Side-chain replacements in a minibinder against GemA

The target is the GemA protein from Pseudomonadota.

Target sequence: MGVLAMTLTNKQLAFLHVLKKLNGLNDDEYRDLLEEAAGVRTASELTGEAFSRVLNLMETLGYEVNQREVPPQFGNRPGMATQRQIDFIYGMGRKVFVRDNEIALSHWLEHKFYVSHLRFLDRKTAGKAIEGLKAMINRKDRNTSRPNGGQE

Starting minibinder sequence: MRREFRLLDEEEERFLREQFGEEAVEINRELDEFVRERAGDDVDDAELLGEVAVEFIRQLRDNPEALRIAKNVIYFNLGMPGEYRELRRRQ

In silico complex, binder last:
């Protein structure tokens, strides 16, 4: 009687359609995804809790789900980079790598520190990355005759 | 009626500005216009709204910075608002 979960909003349904199309899922792949994540074969049968499970499964399978331009939030992780360090690295990366900055930052981290993503930086390595990015910003400011991503 | 269609109300737009910056707000307003132009009175059709959003993203393929911002705007506008807006309103 009062136990039915709320179905998705129109915007949430539209977003799943965006993800389906941008990731190139055909109808069968999409139905299989919904069934595995939530036990339903149409998005209109999803509830709010199941929406999160669908997005989590898509991320697990390697699909693109979130294109946020804000620093990822990893919470408190002993020995790992603090959230403040992550925020700082992300922000400086946007100043250093004006175009395709998330991809370029990931490439730079992998090349210099052998980590494939911000999530894997420990506290010491994050400190080194911050100093490296500061140095790159300082070099751009001294050498550039054109605007840089630092907006100065 | 549809001339004033907006995906976000003014409080949500202020939050978008705080989290993603002025450029994101400008792109969200472009998305609003694009939705009004392409969906008209059918904005309650979720598949149509999704298709229009996909078209908007694809038209930005030659502008990587705008494209990146537009994807964040789409995530905020469509993907996040159900849960996040409720949490913000209750705080």
């Amino acid at each position: 009687m009062g136990v039915l979960a709320m179905t998705l909003t129109n915007k949430q349904l539209a977003f799943l359609h965006v993800l389906k199309k941008l990731n190139g899922l055909n109808d069968d792949e999409y139905r299989d995804l919904l069934e595995e994540a939530a036990g339903v074969r149409t998005a209109s049968e999803l509830t709010g809790e199941a929406f999160s499970r669908v997005l989590n499964l898509m991320e697990t399978l390697g699909y693109e789900v979130n294109q946020r331009e804000v620093p990822p939030q990893f919470g408190n992780r002993p020995g790992m980079a603090t959230q403040r360090q992550i925020d700082f690295i992300y922000g400086m990366g946007r100043k250093v790598f004006v175009r395709d900055n998330e991809i370029a930052l990931s490439h730079w981290l992998e090349h210099k520190f052998y980590v494939s993503h911000l999530r894997f930086l420990d506290r010491k390595t994050a400190g080194k990355a911050i100093e490296g990015l500061k140095a790159m910003i300082n070099r751009k400011d001294r050498n550039t005759s054109r605007p840089n991503g630092g907006q100065e | 009626m549809r001339r004033e269609f907006r995906l976000l109300d003014e409080e949500e737009e202020r939050f978008l500005r705080e989290q993603f910056g002025e450029e994101a707000v400008e792109i969200n307003r472009e998305l609003d216009e694009f939705v009004r132009e392409r969906a008209g009175d059918d904005v309650d059709d979720a598949e149509l709204l999704g298709e229009v959003a996909v078209e908007f993203i694809r038209q930005l393929r030659d502008n990587p910075e705008a494209l990146r911002i537009a994807k964040n705007v789409i995530y905020f506008n469509l993907g996040m608002p159900g849960e996040y807006r409720e949490l913000r309103r209750r705080q």

All structures and outcomes described here come from a prediction model rather than from measurement, and real binding may differ.

Step 1. The starting design, which is the first incumbent, receives serine in place of Asn72 and valine in place of Gly79, both on helix 4. Asn72 grazes target Gln67 and Glu69, and Gly79 grazes target Phe15 and Phe51. The prediction is a loss in affinity, and both replacements are dropped. Ser72 makes only faint contacts, while Val79 packs against both target phenylalanines and the binder shifts. Making room for valine may cost more than its packing returns, but neither replacement is tested alone.

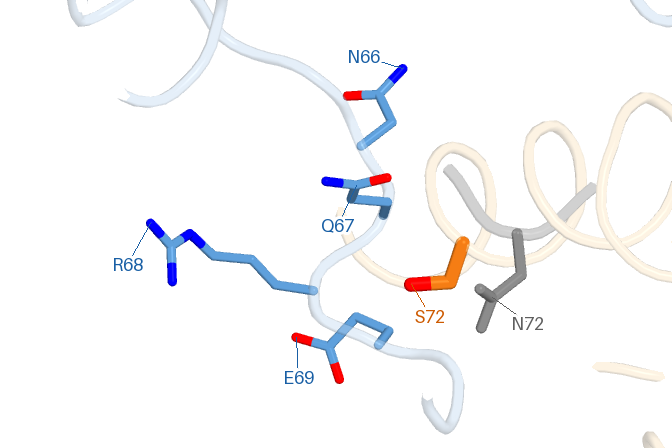
Serine (orange) in place of Asn72 (gray), with target Asn66, Gln67, Arg68 and Glu69 in blue. In every panel, a dashed line is a polar contact in that particular model; some don't hold up in repeat predictions, and the text doesn't count them.

Step 2. Glutamine goes in place of Asp45, a loop residue that brushes target Asn10, and tyrosine in place of Asn72, beside target Gln67 and Glu69. One would expect this variant to bind far more weakly than the incumbent, which stays. No reliable bound arrangement emerges, so new contacts cannot be assigned. The tyrosine ring may be too large for its site, or the aspartate may help to start helix 3.

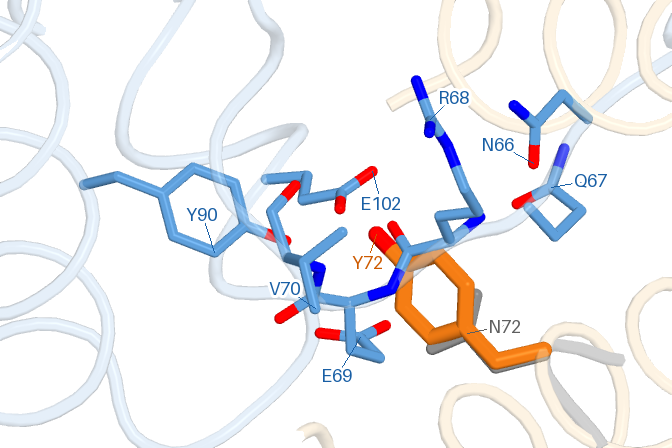
Tyrosine in place of Asn72, laid onto the earlier design's pose, with target residues including Asn66, Gln67, Glu69 and Val70.

Step 3. Methionine goes in place of Ala46 on helix 3. The alanine rests against target Leu13 and makes a backbone hydrogen bond with target Asn10. Predicted binding comes out far weaker than for the incumbent, and the variant is discarded. The model cannot place it on the target with confidence. A likely reason is that the helix approaches the target too closely here to admit a long side chain.

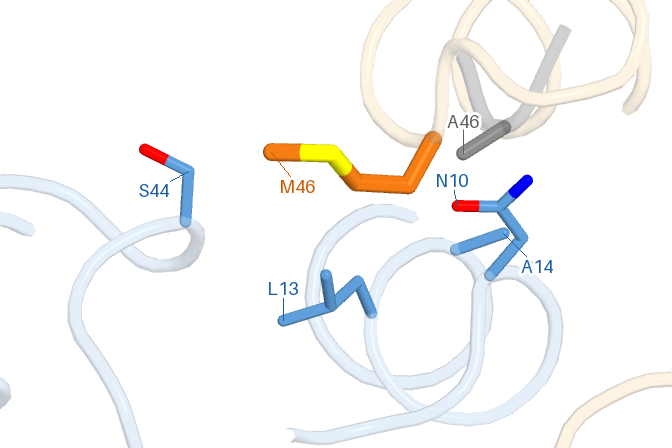
Methionine in place of Ala46, with target Asn10, Leu13, Ala14 and Ser44.

Step 4. Helix 4 receives serine in place of Asn77 and lysine in place of Leu78. Asn77 just reaches target Lys11, whereas Leu78 packs against target Lys11, Ala14 and Phe15. Computed affinity is essentially unchanged, so the incumbent stays. Ser77 remains marginal, and Lys78 keeps only the contact with target Phe15. The binder shifts, and its Glu12 forms a salt bridge with target Lys11, which may offset the lost packing.

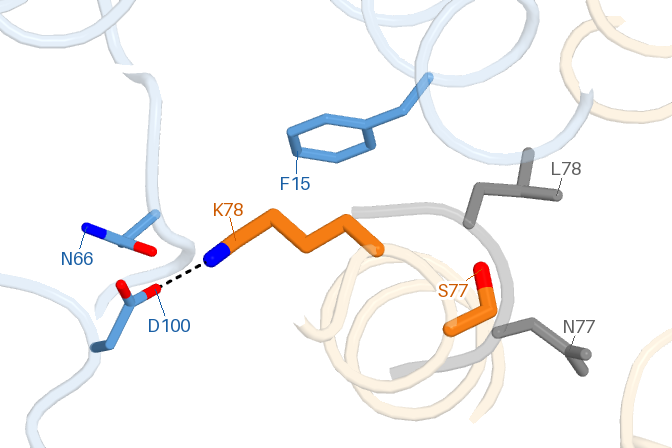
Lysine in place of Leu78 and serine in place of Asn77, with the old binder laid onto the new pose beside target Phe15, Asn66 and Asp100.

Step 5. Proline goes in place of Ala46, next to target Asn10 and Leu13, and alanine in place of Tyr75, which lies against target Phe15 and Asn66 from helix 4. One would expect this variant to bind more tightly than the incumbent, and both replacements are carried forward. Pro46 packs against target Asn10 and Leu13 without the earlier hydrogen bond, and Ala75 keeps both of the tyrosine's partners. In the shifted pose, binder Lys71 packs against target Glu64 and binder Asn77 hydrogen-bonds to target Lys11. Proline may stiffen the start of helix 3, and alanine may let helix 4 settle closer, but their contributions are not separated here.

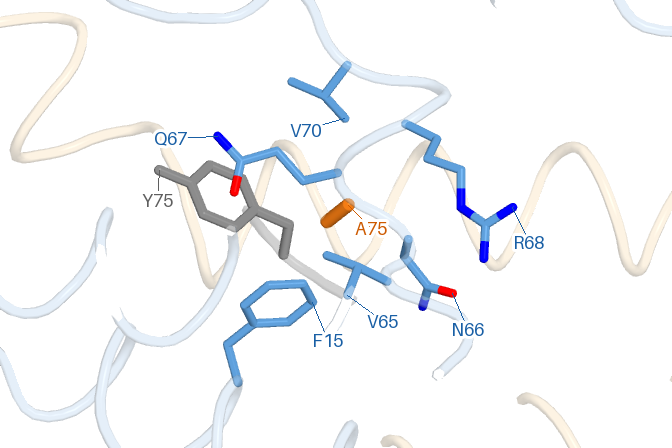
Alanine in place of Tyr75, with target residues including Phe15, Asn66 and Gln67.

Step 6. Phenylalanine goes in place of Ala75, which touches target Phe15 and Asn66, and lysine in place of Leu78, which touches target Lys11, Ala14 and Phe15. Modelled binding comes out weaker than for the incumbent, and neither is kept. Phe75 additionally reaches target Leu19, Leu22 and Gln67, but the binder moves, Lys78 finds no lasting partner and binder Lys71 stops packing against target Glu64. Since Lys78 was tolerated in step 4 alongside Ser77, the restored ring is a plausible cause, although the backgrounds differ.

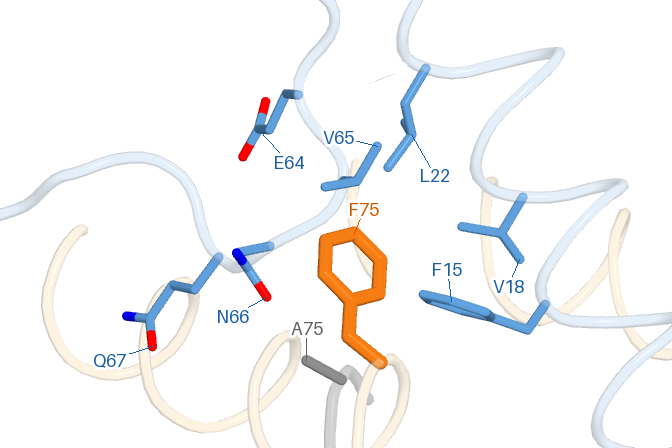
Phenylalanine in place of Ala75, with the old binder laid onto the new pose near target Phe15, Leu22, Asn66 and Gln67.

Step 7. Methionine goes in place of Phe76, a helix 4 residue that only skims target Val70. The prediction is a large loss in affinity, and the incumbent stays. Met76 has no stable target contact, and target Lys11 loses both its packing with binder Leu7 and its hydrogen bond with binder Asn77. The ring's slight contact does not explain so large an effect; it may instead brace the binder's own fold.

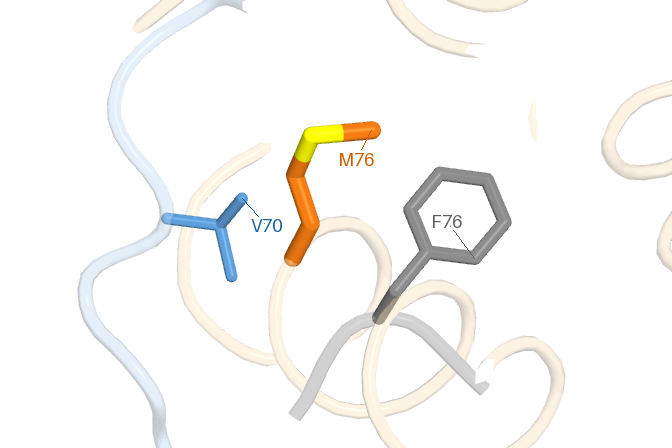
Methionine in place of Phe76, with target Val70.

Step 8. Helix 1 receives arginine in place of Glu18, which brushes target Phe88, and leucine in place of Phe20, which packs against target Glu69, Val70 and Arg94. One would expect this variant to bind about as tightly as the incumbent, which is retained. The pose shifts, and neither new side chain holds a contact with the target. This suggests that the packing of Phe20 is dispensable.

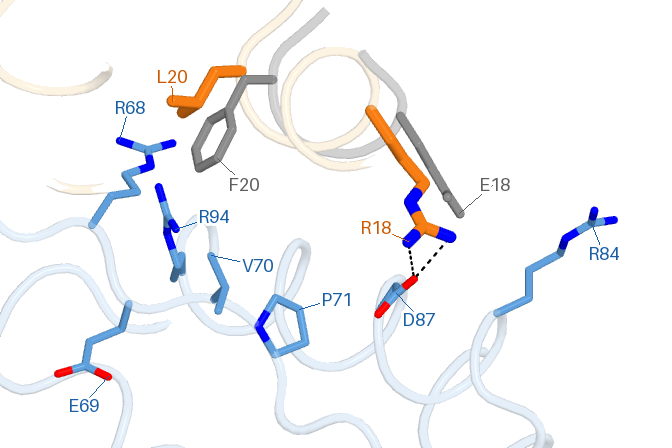
Leucine in place of Phe20 and arginine in place of Glu18, with target residues including Glu69, Val70, Arg84, Asp87 and Arg94.

Step 9. Threonine goes in place of Asn72, which now rests against target Glu69, and tyrosine in place of Arg88, whose positive charge on helix 5 lies near that of target Arg84. Predicted binding comes out about equal to the incumbent's, and neither is adopted. Both new residues lack lasting target contacts, and the shifted binder loses the Lys71 packing and Asn77 hydrogen bond gained in step 5. Relief of charge repulsion may balance those losses.

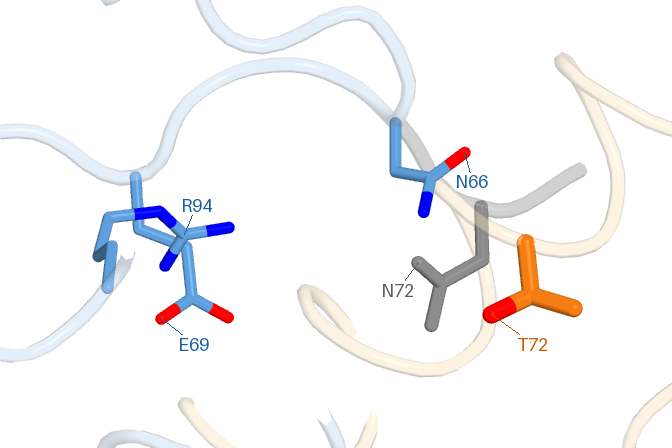
Threonine in place of Asn72, with target Asn66, Glu69 and Arg94.

Step 10. Tyrosine goes in place of Phe20, adding a hydroxyl to the ring that meets target Glu69, Val70 and Arg94. Computed affinity shows no real change, and phenylalanine stays. The binder shifts, and Tyr20 keeps only the contact with target Glu69. As in step 8, little appears to depend on the packing at this position.

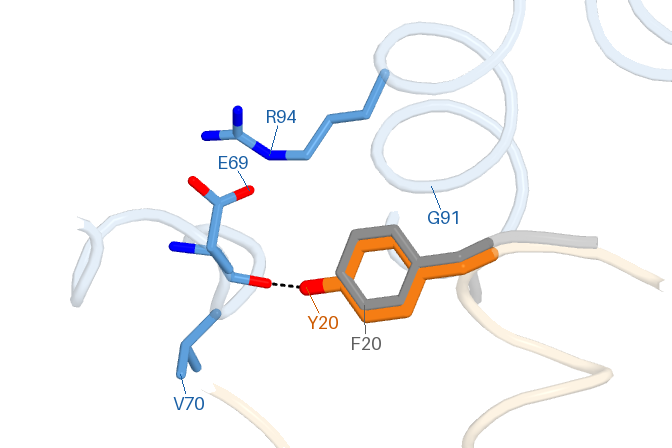
Tyrosine in place of Phe20, with the old binder laid onto the new pose beside target Glu69, Val70, Gly91 and Arg94.

Step 11. Glutamine goes in place of Glu47, which grazes target His17 from helix 3, and phenylalanine in place of Leu87, which lies against target Gln73 and Gly75 from helix 5. One would expect binding about as tight as the incumbent's, and the variant is set aside. In a shifted pose, Gln47 packs against target His17, while Phe87 has no persistent partner. The gain and loss may cancel, or both may be minor.

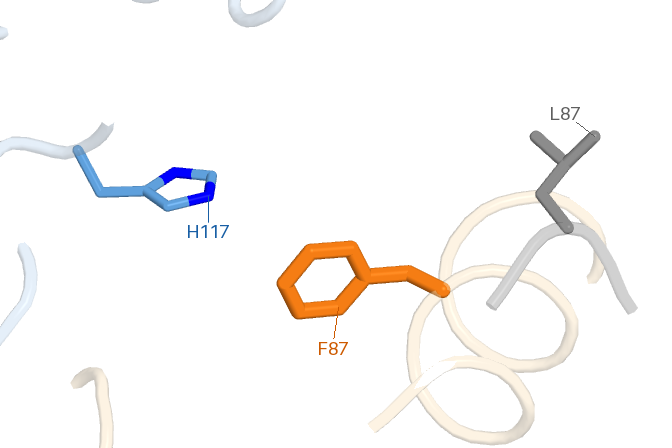
Phenylalanine in place of Leu87, with the old binder laid onto the new pose and target His117 drawn.

Step 12. Aspartate goes in place of Ile74, which packs against target Phe15 from helix 4. Modelled binding comes out weaker than for the incumbent, so isoleucine stays. Asp74 scarcely reaches the ring, and the binder moves. Its Leu7 packing and Asn77 hydrogen bond at target Lys11 are lost, although its Glu12 gains a salt bridge there. A short, charged side chain probably cannot cover the aromatic surface as isoleucine does.

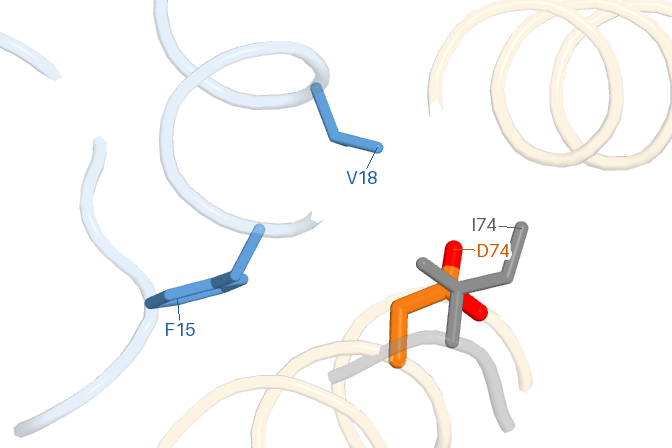
Aspartate in place of Ile74, with target Phe15 and Val18.

Step 13. Serine goes in place of Pro46, which sits against target Asn10 and Leu13. The prediction is no appreciable change in affinity, and proline stays. Ser46 keeps both contacts, while elsewhere binder helix 1 gains packing against target Asp87 and Phe88. Together with step 3, this suggests that position 46 needs compactness more than the rigidity of proline.

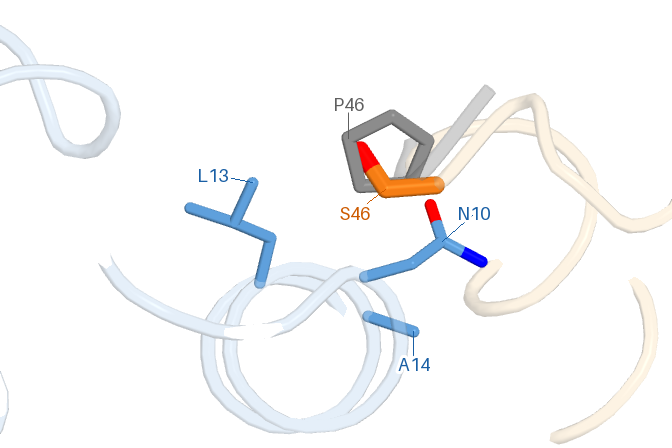
Serine in place of Pro46, with target Asn10, Leu13 and Ala14.

Step 14. Alanine goes in place of Arg58, a helix 3 residue in glancing contact with target Lys21 and Leu22. One would expect this variant to bind roughly as tightly as the incumbent, which remains. Ala58 holds no target contact, and binder Ala75 adds packing against target Gln67. The arginine seems to contribute little at this edge of the interface.

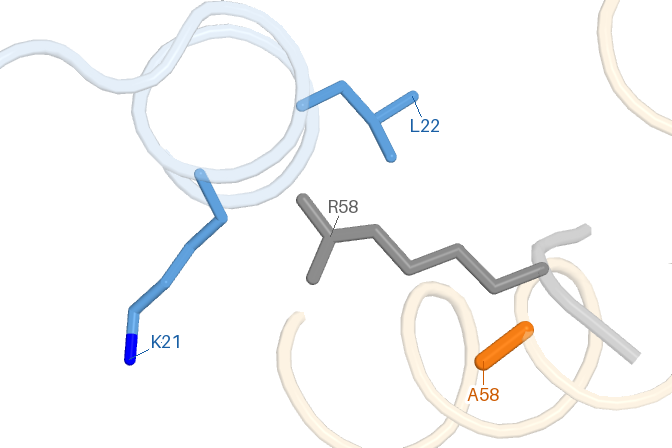
Alanine in place of Arg58, with target Lys21 and Leu22.

Step 15. Aspartate goes in place of Glu51 on helix 3. The glutamate packs against and hydrogen-bonds to target His17, and forms a salt bridge with target Lys21. Predicted binding comes out stronger, and the variant becomes the incumbent. Asp51 gives up the packing but keeps both polar interactions. Binder Phe15 now packs against target Asp87, and binder Asn72 hydrogen-bonds to target Glu69. Being one methylene shorter, aspartate may hold the same partners with less flexibility to lose on binding.

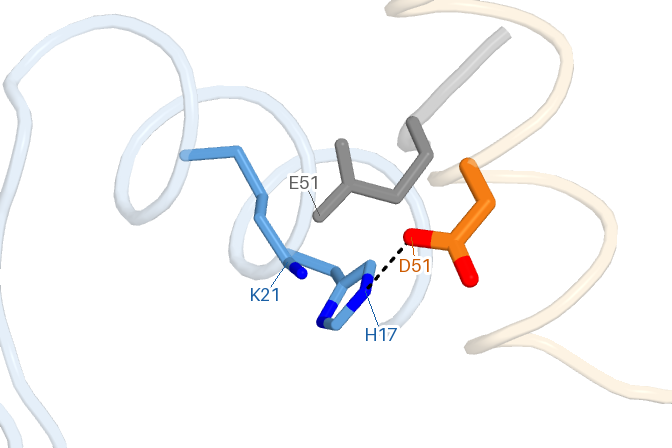
Aspartate in place of Glu51, with target His17 and Lys21.

Step 16. Leucine goes in place of its isomer Ile74, which lies against target Phe15. The computed result is a loss in affinity, and the incumbent stays. Leu74 only brushes the ring, and the pose shifts. Binder Leu78 loses a backbone hydrogen bond with target Gln12, and binder Phe15 and Met80 stop packing against target Asp87 and Val70, respectively. Taken with step 12, this implies that the site needs the shape of isoleucine and that hydrophobicity alone is insufficient.

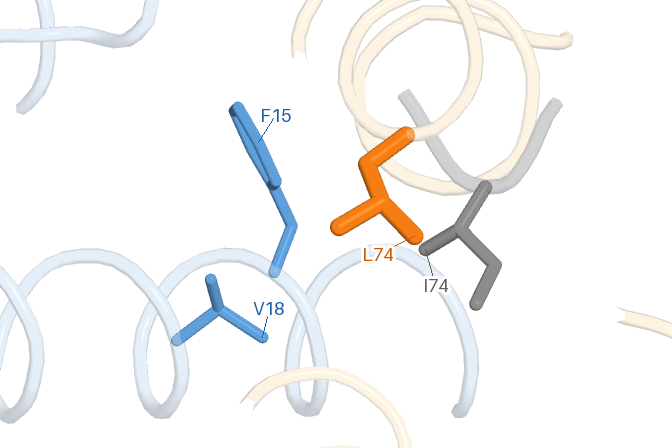
Leucine in place of Ile74, with target Phe15 and Val18.

Step 17. Tyrosine goes in place of Leu87, which in this incumbent only skims target Gly75. One would expect the variant to bind about as tightly as the incumbent, and it is not adopted. Tyr87 packs against target Phe74 and Gly75 and hydrogen-bonds to their backbone, while binder Asn72 loses its hydrogen bond with target Glu69. The new bonds may do little more than replace those the target loop would make with water.

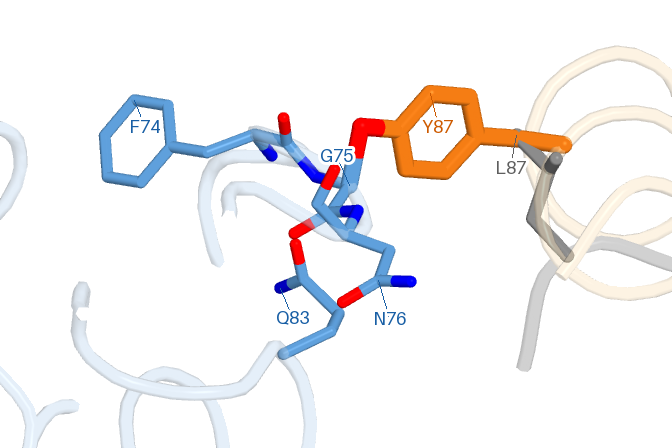
Tyrosine in place of Leu87, with the old binder laid onto the new pose beside target Phe74, Gly75, Asn76 and Gln83.

The best design overall is that of step 15, with proline in place of Ala46, aspartate in place of Glu51 and alanine in place of Tyr75. It is predicted to bind more tightly than the starting design, and its interface is modelled with confidence.

Final minibinder sequence: MRREFRLLDEEEERFLREQFGEEAVEINRELDEFVRERAGDDVDDPELLGDVAVEFIRQLRDNPEALRIAKNVIAFNLGMPGEYRELRRRQ

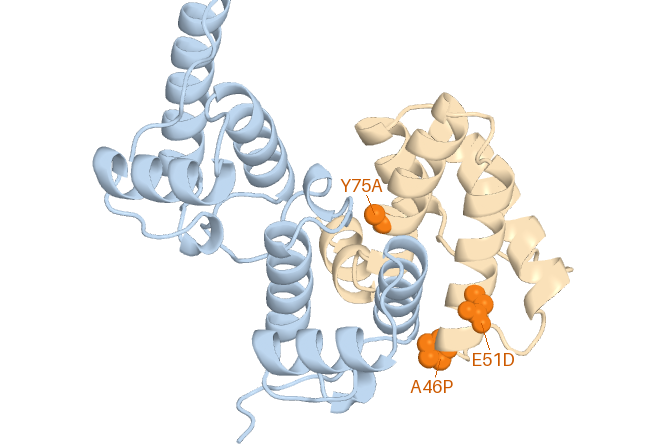
The whole final complex, with the target in pale blue, the binder in pale orange and the side chains that differ from the start as orange spheres.

The predictions favor a binder whose helices 3 and 4 fit closely against the target helix spanning Asn10 to Leu22. Binder Ile74, Ala75 and Leu78 gather around target Phe15, while binder Leu49, Val54 and Ile57 provide nonpolar cover for target Ala14, Val18 and Leu22. Position 74 is best served by isoleucine, position 46 by a compact residue such as proline or serine, and position 51 by aspartate facing target His17 and Lys21. Small residues also appear preferable at 75 and 79, though that evidence comes from paired replacements. Around this core, binder Lys71 pairs with target Glu64, and binder Asn72 and Asn77 supply hydrogen bonds.

The predictions disfavor a long side chain at 46, aspartate or leucine at 74, and the combination of Gln45 with Tyr72. They also favor keeping Phe76, despite its slight contact with the target. The replacements tried at binder positions 18, 20, 47, 58, 87 and 88 are tolerated but bring no predicted gain, even where they add contacts.